The target is an archaeal elongation factor Tu-type domain-containing protein.

Target sequence: MVYPGRLLYLKDHTFRAKGPAIVGMRVVAGRVHIGQRIMKLDGTPVGQIKSLRTRDSEDVKQGVEGDELAVAVRGPTVGRHIEELDEFYVDVPESHAKRLKNIELDSKEQEILDELIKLHRKENHFWGR

Starting antibody Fv, with each chain numbered sequentially: VH: QVQLVQSGAEVKKPGSSVKVSCKASGYTSSLAQIHWVRQAPGQGLEWIGWIAPGDDYTEYNEKFKGKATITADESTNTAYMELSSLRSEDTAVYYCARNKFGIPLEYWGQGTLVTVSS VL: DIQMTQSPSTLSASVGDRVTITCRSSQSLLLFDDEYFLEWYQQKPGKAPKLLIYKASNLQSGVPARFSGSGSGTEFTLTISSLQPDDFATYYCFQSYKYPKTFGQGTKVEVK

Backbone model:
């Protein structure tokens, strides 16, 4: 199950600009997992999370609210597609968004899910129904 | 502990160039940036730029574009800064420093004095 | 460019004194109402700078507890609660909020 998450690209945390980009992010709300796709807050696709690492370079599979992690993202280039202080949503697949409606989410997770639904419905009016 | 060891002092003539090295030793993380800072005699500190060693991504203080070139060799854990077209006002101590994940400029090299005189 | 102005430029003090150094930025260094992109460094003659305080108020590991940092927005202070012989040095503030990253001009703390 892919849960909602919101990420912040931290200042002075650029460690590789592309192939993949490796940047420090804070999990502002919800959660994040390796393999998930992320998008900008306006819905623009960004890329796929290839790895998450702690500040001590330990690989982890998931991040939760308050964590600061090095995030390797395949797809974007720093300075072209993403920059410091950009925020991202975890792009929850439509099938998962439907199932999440029947699960108790915390208020921040619910806010993210509601925004995801609004963004996707701009192109597909029945998305997540 | 991480240590940053810089190359030795240099005496150069105007118009020449110099390349200063900064080798990281000890336990290191790949999540680092290497910064360069200068200090002219009797003066304060001035930020030059930084490099992400993994893919040579750099950011420069605009004042030093065309003067300083920052490079790195990840296989030897060494960063370099080359100063071109040296002039007497380039005389300074040049430091490297490491910006680690979450903590800026935590470790500093010992500094390299570059003296430009005829 | 963000100008960083330290005050005073030189401070004469005795061992045991409470010392306060002020750093003022030309722009706010505050992000998200709680994060300040301001560091303090100590430098002794012939030595590299040493990090004391990061993000305005966080004490770096291995730095004595007599050092503390505070401030908000555009005005920050470094305080040494009881000056020790080892603390006679030059102190620099540093901002990493915007490029180019800039240092204050320094404050020399010297024997009275």

All structures and outcomes here are computational predictions, not measurements.

## Mutant 1: heavy 32, light 96

Changing heavy alanine 32 to threonine and light serine 96 to phenylalanine has little predicted effect. Heavy residue 32 only grazes target Phe15 either way. Light Phe96 loses serine's hydrogen bond to target Asp12, suggesting that this bond is dispensable. The starting design remains the current lead.

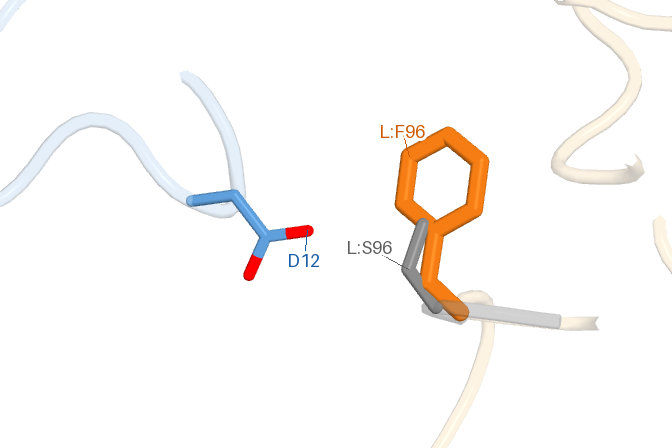
Light serine 96 to phenylalanine near target Asp12, with the old side chain gray, the new orange and the target blue. Here and below, any dashes link polar atoms that lie close in one sampled model; the discussion ignores those that don't recur across predictions.

## Mutant 2: heavy 54 and 102, light 101

Heavy glycine 54 to glutamine, heavy glycine 102 to asparagine and light lysine 101 to arginine together score far below the current lead. The complex cannot be modelled reliably. In the lead, the glycines make backbone hydrogen bonds to target Arg16 and His13, respectively, so added side chains may crowd these close approaches.

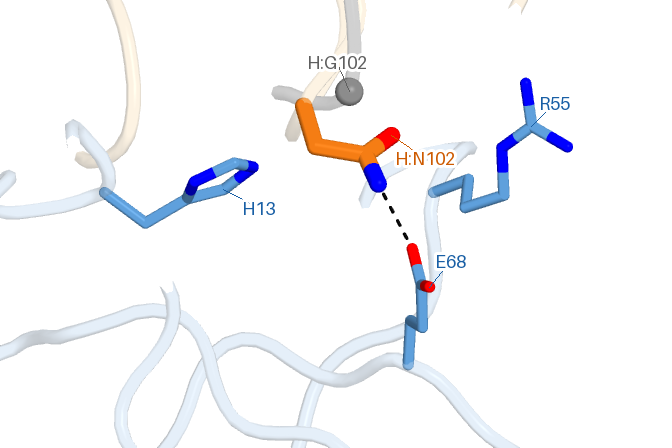
Heavy glycine 102 to asparagine, with target His13, Arg55 and Glu68.

## Mutant 3: heavy 29, light 31 and 97

The predicted effect of heavy serine 29 to glycine, light leucine 31 to isoleucine and light tyrosine 97 to proline is strongly negative. No dependable structure emerges. Glycine lacks the hydroxyl that bonded to target Ser57, isoleucine reshapes a side chain resting against target Leu85, and proline could distort the backbone that bonded to target Lys11.

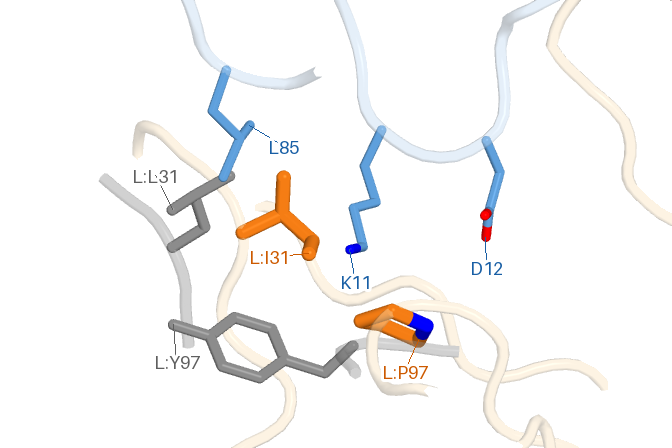
Light leucine 31 to isoleucine and tyrosine 97 to proline, with target Lys11, Asp12 and Leu85.

## Mutant 4: heavy 33 and 57

Heavy glutamine 33 to tyrosine with heavy tyrosine 57 to serine is predicted to diminish binding sharply. The binding geometry is uncertain. A rigid ring may not fit where glutamine bonded to the backbone of target Thr14, while serine is probably too small to cover target Thr14 and Ala17.

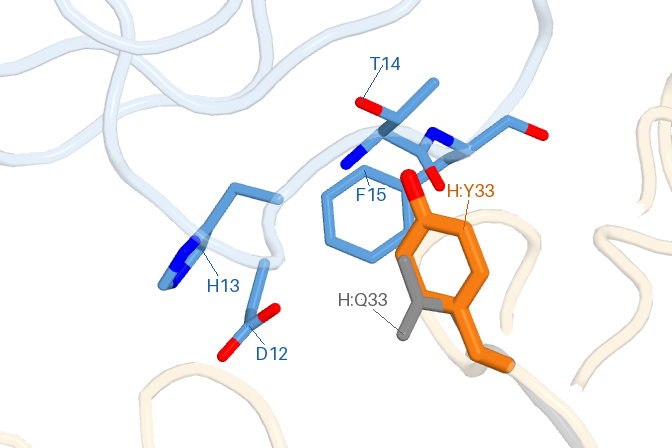
Heavy glutamine 33 to tyrosine, overlaid on the earlier pose, with target Asp12 through Phe15.

## Mutant 5: heavy 52 and 101, light 101

With heavy alanine 52 to tyrosine, heavy phenylalanine 101 to aspartate and light lysine 101 to tyrosine, the mutant scores far lower. Its placement is unreliable, but the lead offers clues. Heavy Phe101, in CDR-H3, lies against target His13, Phe15 and the strand residues Gly24, Glu68, Leu69 and Ala70. Aspartate would trade that packing for a negative charge near Glu68. The tyrosines add bulk beside target Phe15 and remove a salt bridge to target Asp12.

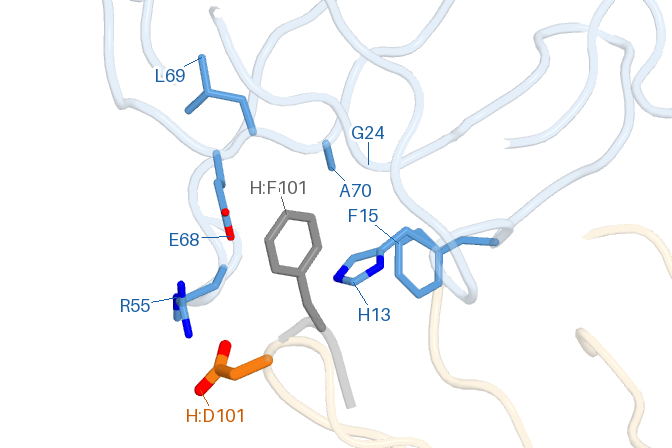
Heavy phenylalanine 101 to aspartate, overlaid on the earlier pose, with target residues including His13, Phe15 and Glu68.

## Mutant 6: heavy 29 and 57, light 37

Heavy serine 29 to phenylalanine, heavy tyrosine 57 to lysine and light phenylalanine 37 to tyrosine have a large negative predicted effect. Without a trustworthy structure, the cause stays open. The edits remove the hydroxyl that bonded to target Ser57, replace the ring over target Thr14 and Ala17, and alter the ring against target Lys11.

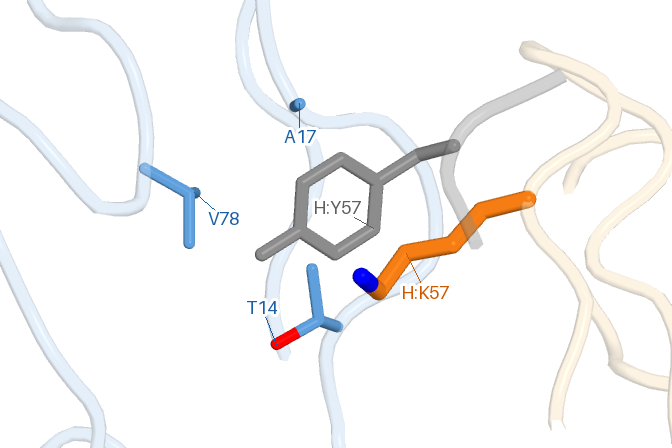
Heavy tyrosine 57 to lysine, with target Thr14, Ala17 and Val78.

## Mutant 7: heavy 101, light 96

Heavy phenylalanine 101 to tryptophan with light serine 96 to tyrosine is predicted to boost binding. Tryptophan keeps phenylalanine's packing and adds a hydrogen bond to target Glu68, a natural partner for the indole NH. Target Asp12 loses its hydrogen bonds to light residue 96 and heavy Asn99. Since an aromatic at light 96 was part of the neutral mutant 1, tryptophan is the likelier contributor, though it is not tested alone. This mutant becomes the current lead.

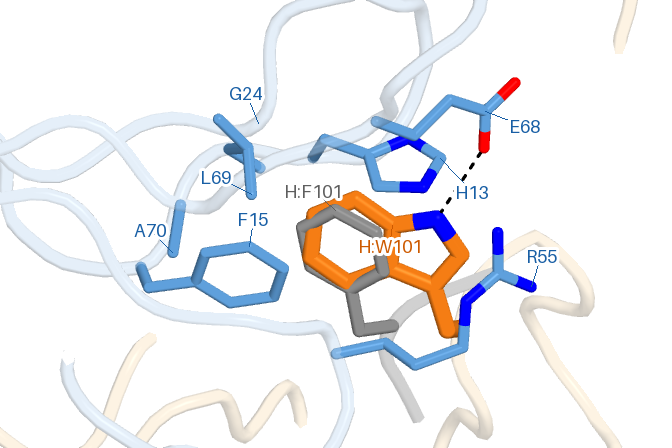
Heavy phenylalanine 101 to tryptophan, with target residues including His13, Phe15, Glu68 and Ala70.

## Mutant 8: heavy 57, light 97

Combining heavy tyrosine 57 to methionine and light tyrosine 97 to serine scores far below the current lead. Heavy Tyr57 covers target Thr14, Ala17 and Val78, whereas methionine reaches only Thr14. Light Ser97 keeps the backbone bond to target Lys11. Elsewhere, heavy Ser30 loses its bond to target Arg53, and like charges meet: light Glu35 with target Glu68, and light Lys55 with target Arg26.

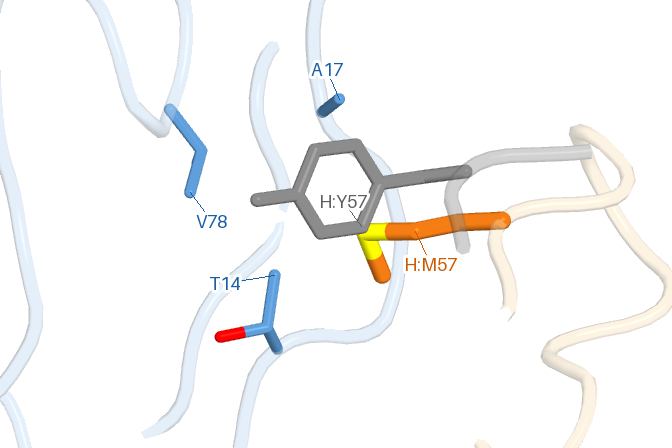
Heavy tyrosine 57 to methionine, with target Thr14, Ala17 and Val78.

## Mutant 9: heavy 57, light 37 and 97

Predicted binding falls steeply with heavy tyrosine 57 to lysine, light phenylalanine 37 to valine and light tyrosine 97 to phenylalanine. Lysine leaves target Thr14 and Ala17, lying against target Val78 and Gly79 instead. Valine no longer holds target Lys11, although light Phe97 keeps its backbone bond there. Heavy Leu31 also loses target Phe15 and Ala70. New contacts elsewhere apparently cannot offset the lost packing.

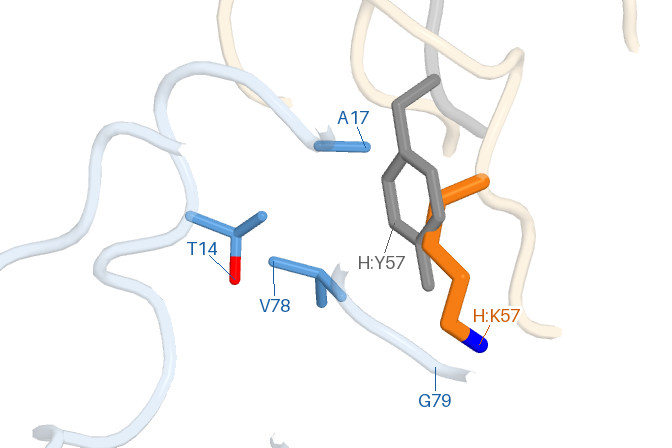
Heavy tyrosine 57 to lysine, with target Thr14, Ala17, Val78 and Gly79.

## Mutant 10: heavy 27, 31 and 54

Three heavy edits, tyrosine 27 to isoleucine, leucine 31 to serine and glycine 54 to phenylalanine, are predicted to diminish binding greatly. The model finds no convincing arrangement. Heavy Tyr27 had no stable contact to lose, but serine removes hydrophobic bulk from target Phe15 and Ala70, and phenylalanine may obstruct the approach to target Arg16.

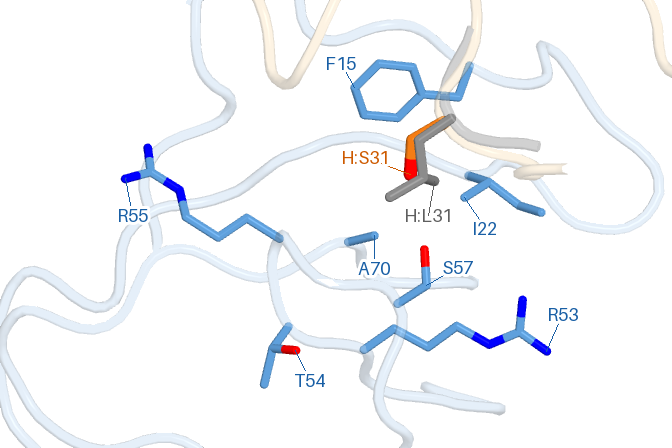
Heavy leucine 31 to serine, with target residues including Phe15, Ile22 and Ala70.

## Mutant 11: heavy 52 and 55, light 99

For heavy alanine 52 to lysine, heavy aspartate 55 to proline and light tyrosine 99 to valine, the predicted effect is strongly negative. The interface cannot be placed with confidence. Lysine puts a long, charged chain where alanine met target Phe15. Proline may reshape CDR-H2 where aspartate lay along target Arg16 and bonded to the backbone of target Ala17.

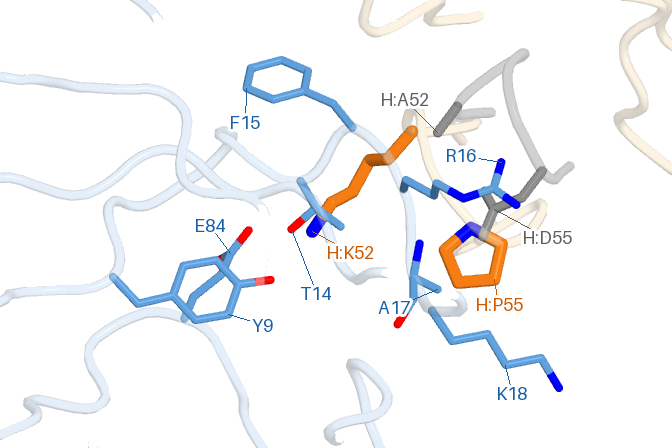
Heavy aspartate 55 to proline and alanine 52 to lysine, overlaid on the earlier pose, with target residues including Phe15, Arg16 and Ala17.

## Mutant 12: heavy 31 and 102

Heavy leucine 31 to phenylalanine plus heavy glycine 102 to leucine scores far below the current lead. Both add packing, phenylalanine against target Arg53 and Ser57, and leucine against target His13 and Glu68. However, heavy Ser30 loses its hydrogen bond to Arg53, and heavy Trp101 its bond to Glu68. The extra bulk seems to displace useful polar contacts.

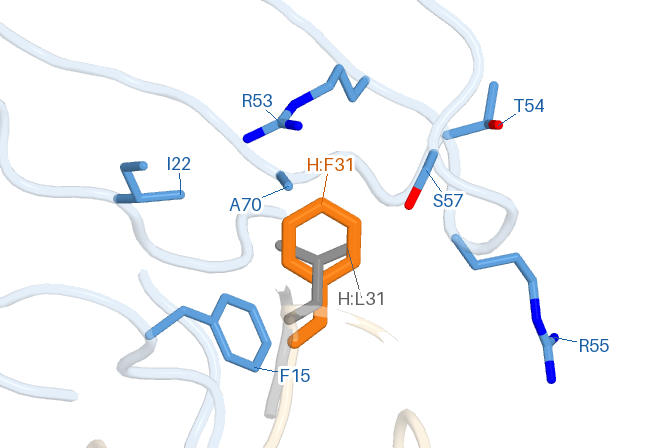
Heavy leucine 31 to phenylalanine, with target residues including Phe15, Arg53, Ser57 and Ala70.

## Mutant 13: heavy 30, light 97 and 99

The predicted effect of heavy serine 30 to aspartate, light tyrosine 97 to alanine and light tyrosine 99 to arginine is positive. Aspartate turns the hydrogen bond with target Arg53 into a salt bridge and also bonds to target Ser57. Arginine pairs with target Glu84, which tyrosine only brushed. Alanine preserves the backbone bond to target Lys11. Better charge matching plausibly explains the gain, and this mutant becomes the current lead.

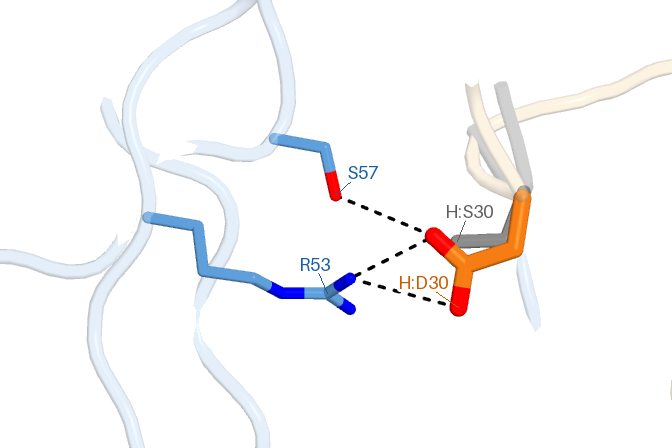
Heavy serine 30 to aspartate, with target Arg53 and Ser57.

## Mutant 14: heavy 56, light 98

Heavy aspartate 56 to asparagine with light lysine 98 to proline scores above the current lead. Neither new residue contacts the target steadily, so direct contacts do not explain this. Proline might stiffen CDR-L3, where light Tyr96 gains a backbone bond to target Lys11. Heavy Leu31 also reaches target Arg53, while light Lys101 comes near the like-charged Lys11. Both edits are kept.

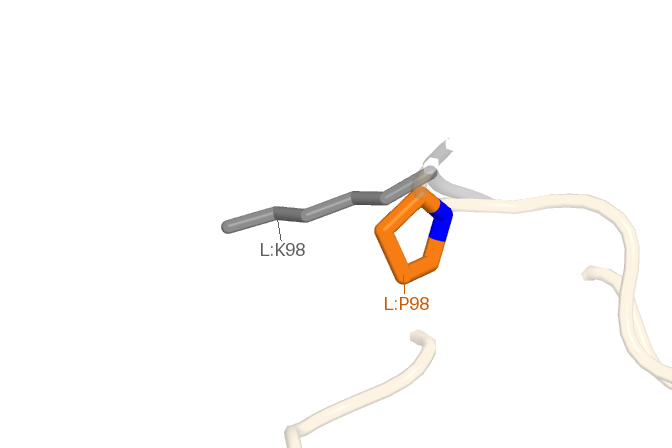
Light lysine 98 to proline, with no target residue close enough to draw.

## The final design and its target

Mutant 14 is the best design, scoring far above the start with a confidently modelled interface. It carries heavy Asp30, Asn56 and Trp101, and light Tyr96, Ala97, Pro98 and Arg99.

Final sequence: VH: QVQLVQSGAEVKKPGSSVKVSCKASGYTSDLAQIHWVRQAPGQGLEWIGWIAPGDNYTEYNEKFKGKATITADESTNTAYMELSSLRSEDTAVYYCARNKWGIPLEYWGQGTLVTVSS VL: DIQMTQSPSTLSASVGDRVTITCRSSQSLLLFDDEYFLEWYQQKPGKAPKLLIYKASNLQSGVPARFSGSGSGTEFTLTISSLQPDDFATYYCFQYAPRPKTFGQGTKVEVK

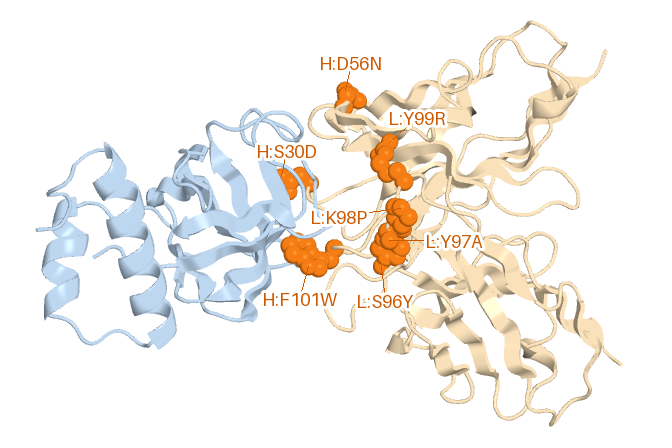
The final complex, with the target pale blue, the binder pale orange and changed side chains as orange spheres.

The predictions favor a binder that grips the target's Lys11 to Ala17 loop and the neighboring strands. They favor tryptophan at heavy 101, packing against target His13 and Phe15 while bonding to Glu68, and an acidic residue at heavy 30, facing target Arg53. The salt bridge from light Arg99 is less certain, being absent from the final model.

Heavy Leu31, Gln33 and Ala52 surround target Phe15, aromatic rings at heavy 50 and 57 and light 37 cover the loop, and light Lys101 pairs with target Asp12. Light 97 binds through its backbone, so alanine suffices.

Although the edits all come in combinations, the predictions argue against enlarging heavy glycines 54 and 102 or Ala52, resizing heavy Leu31, removing the ring from heavy Tyr57, or placing an acid at heavy 101.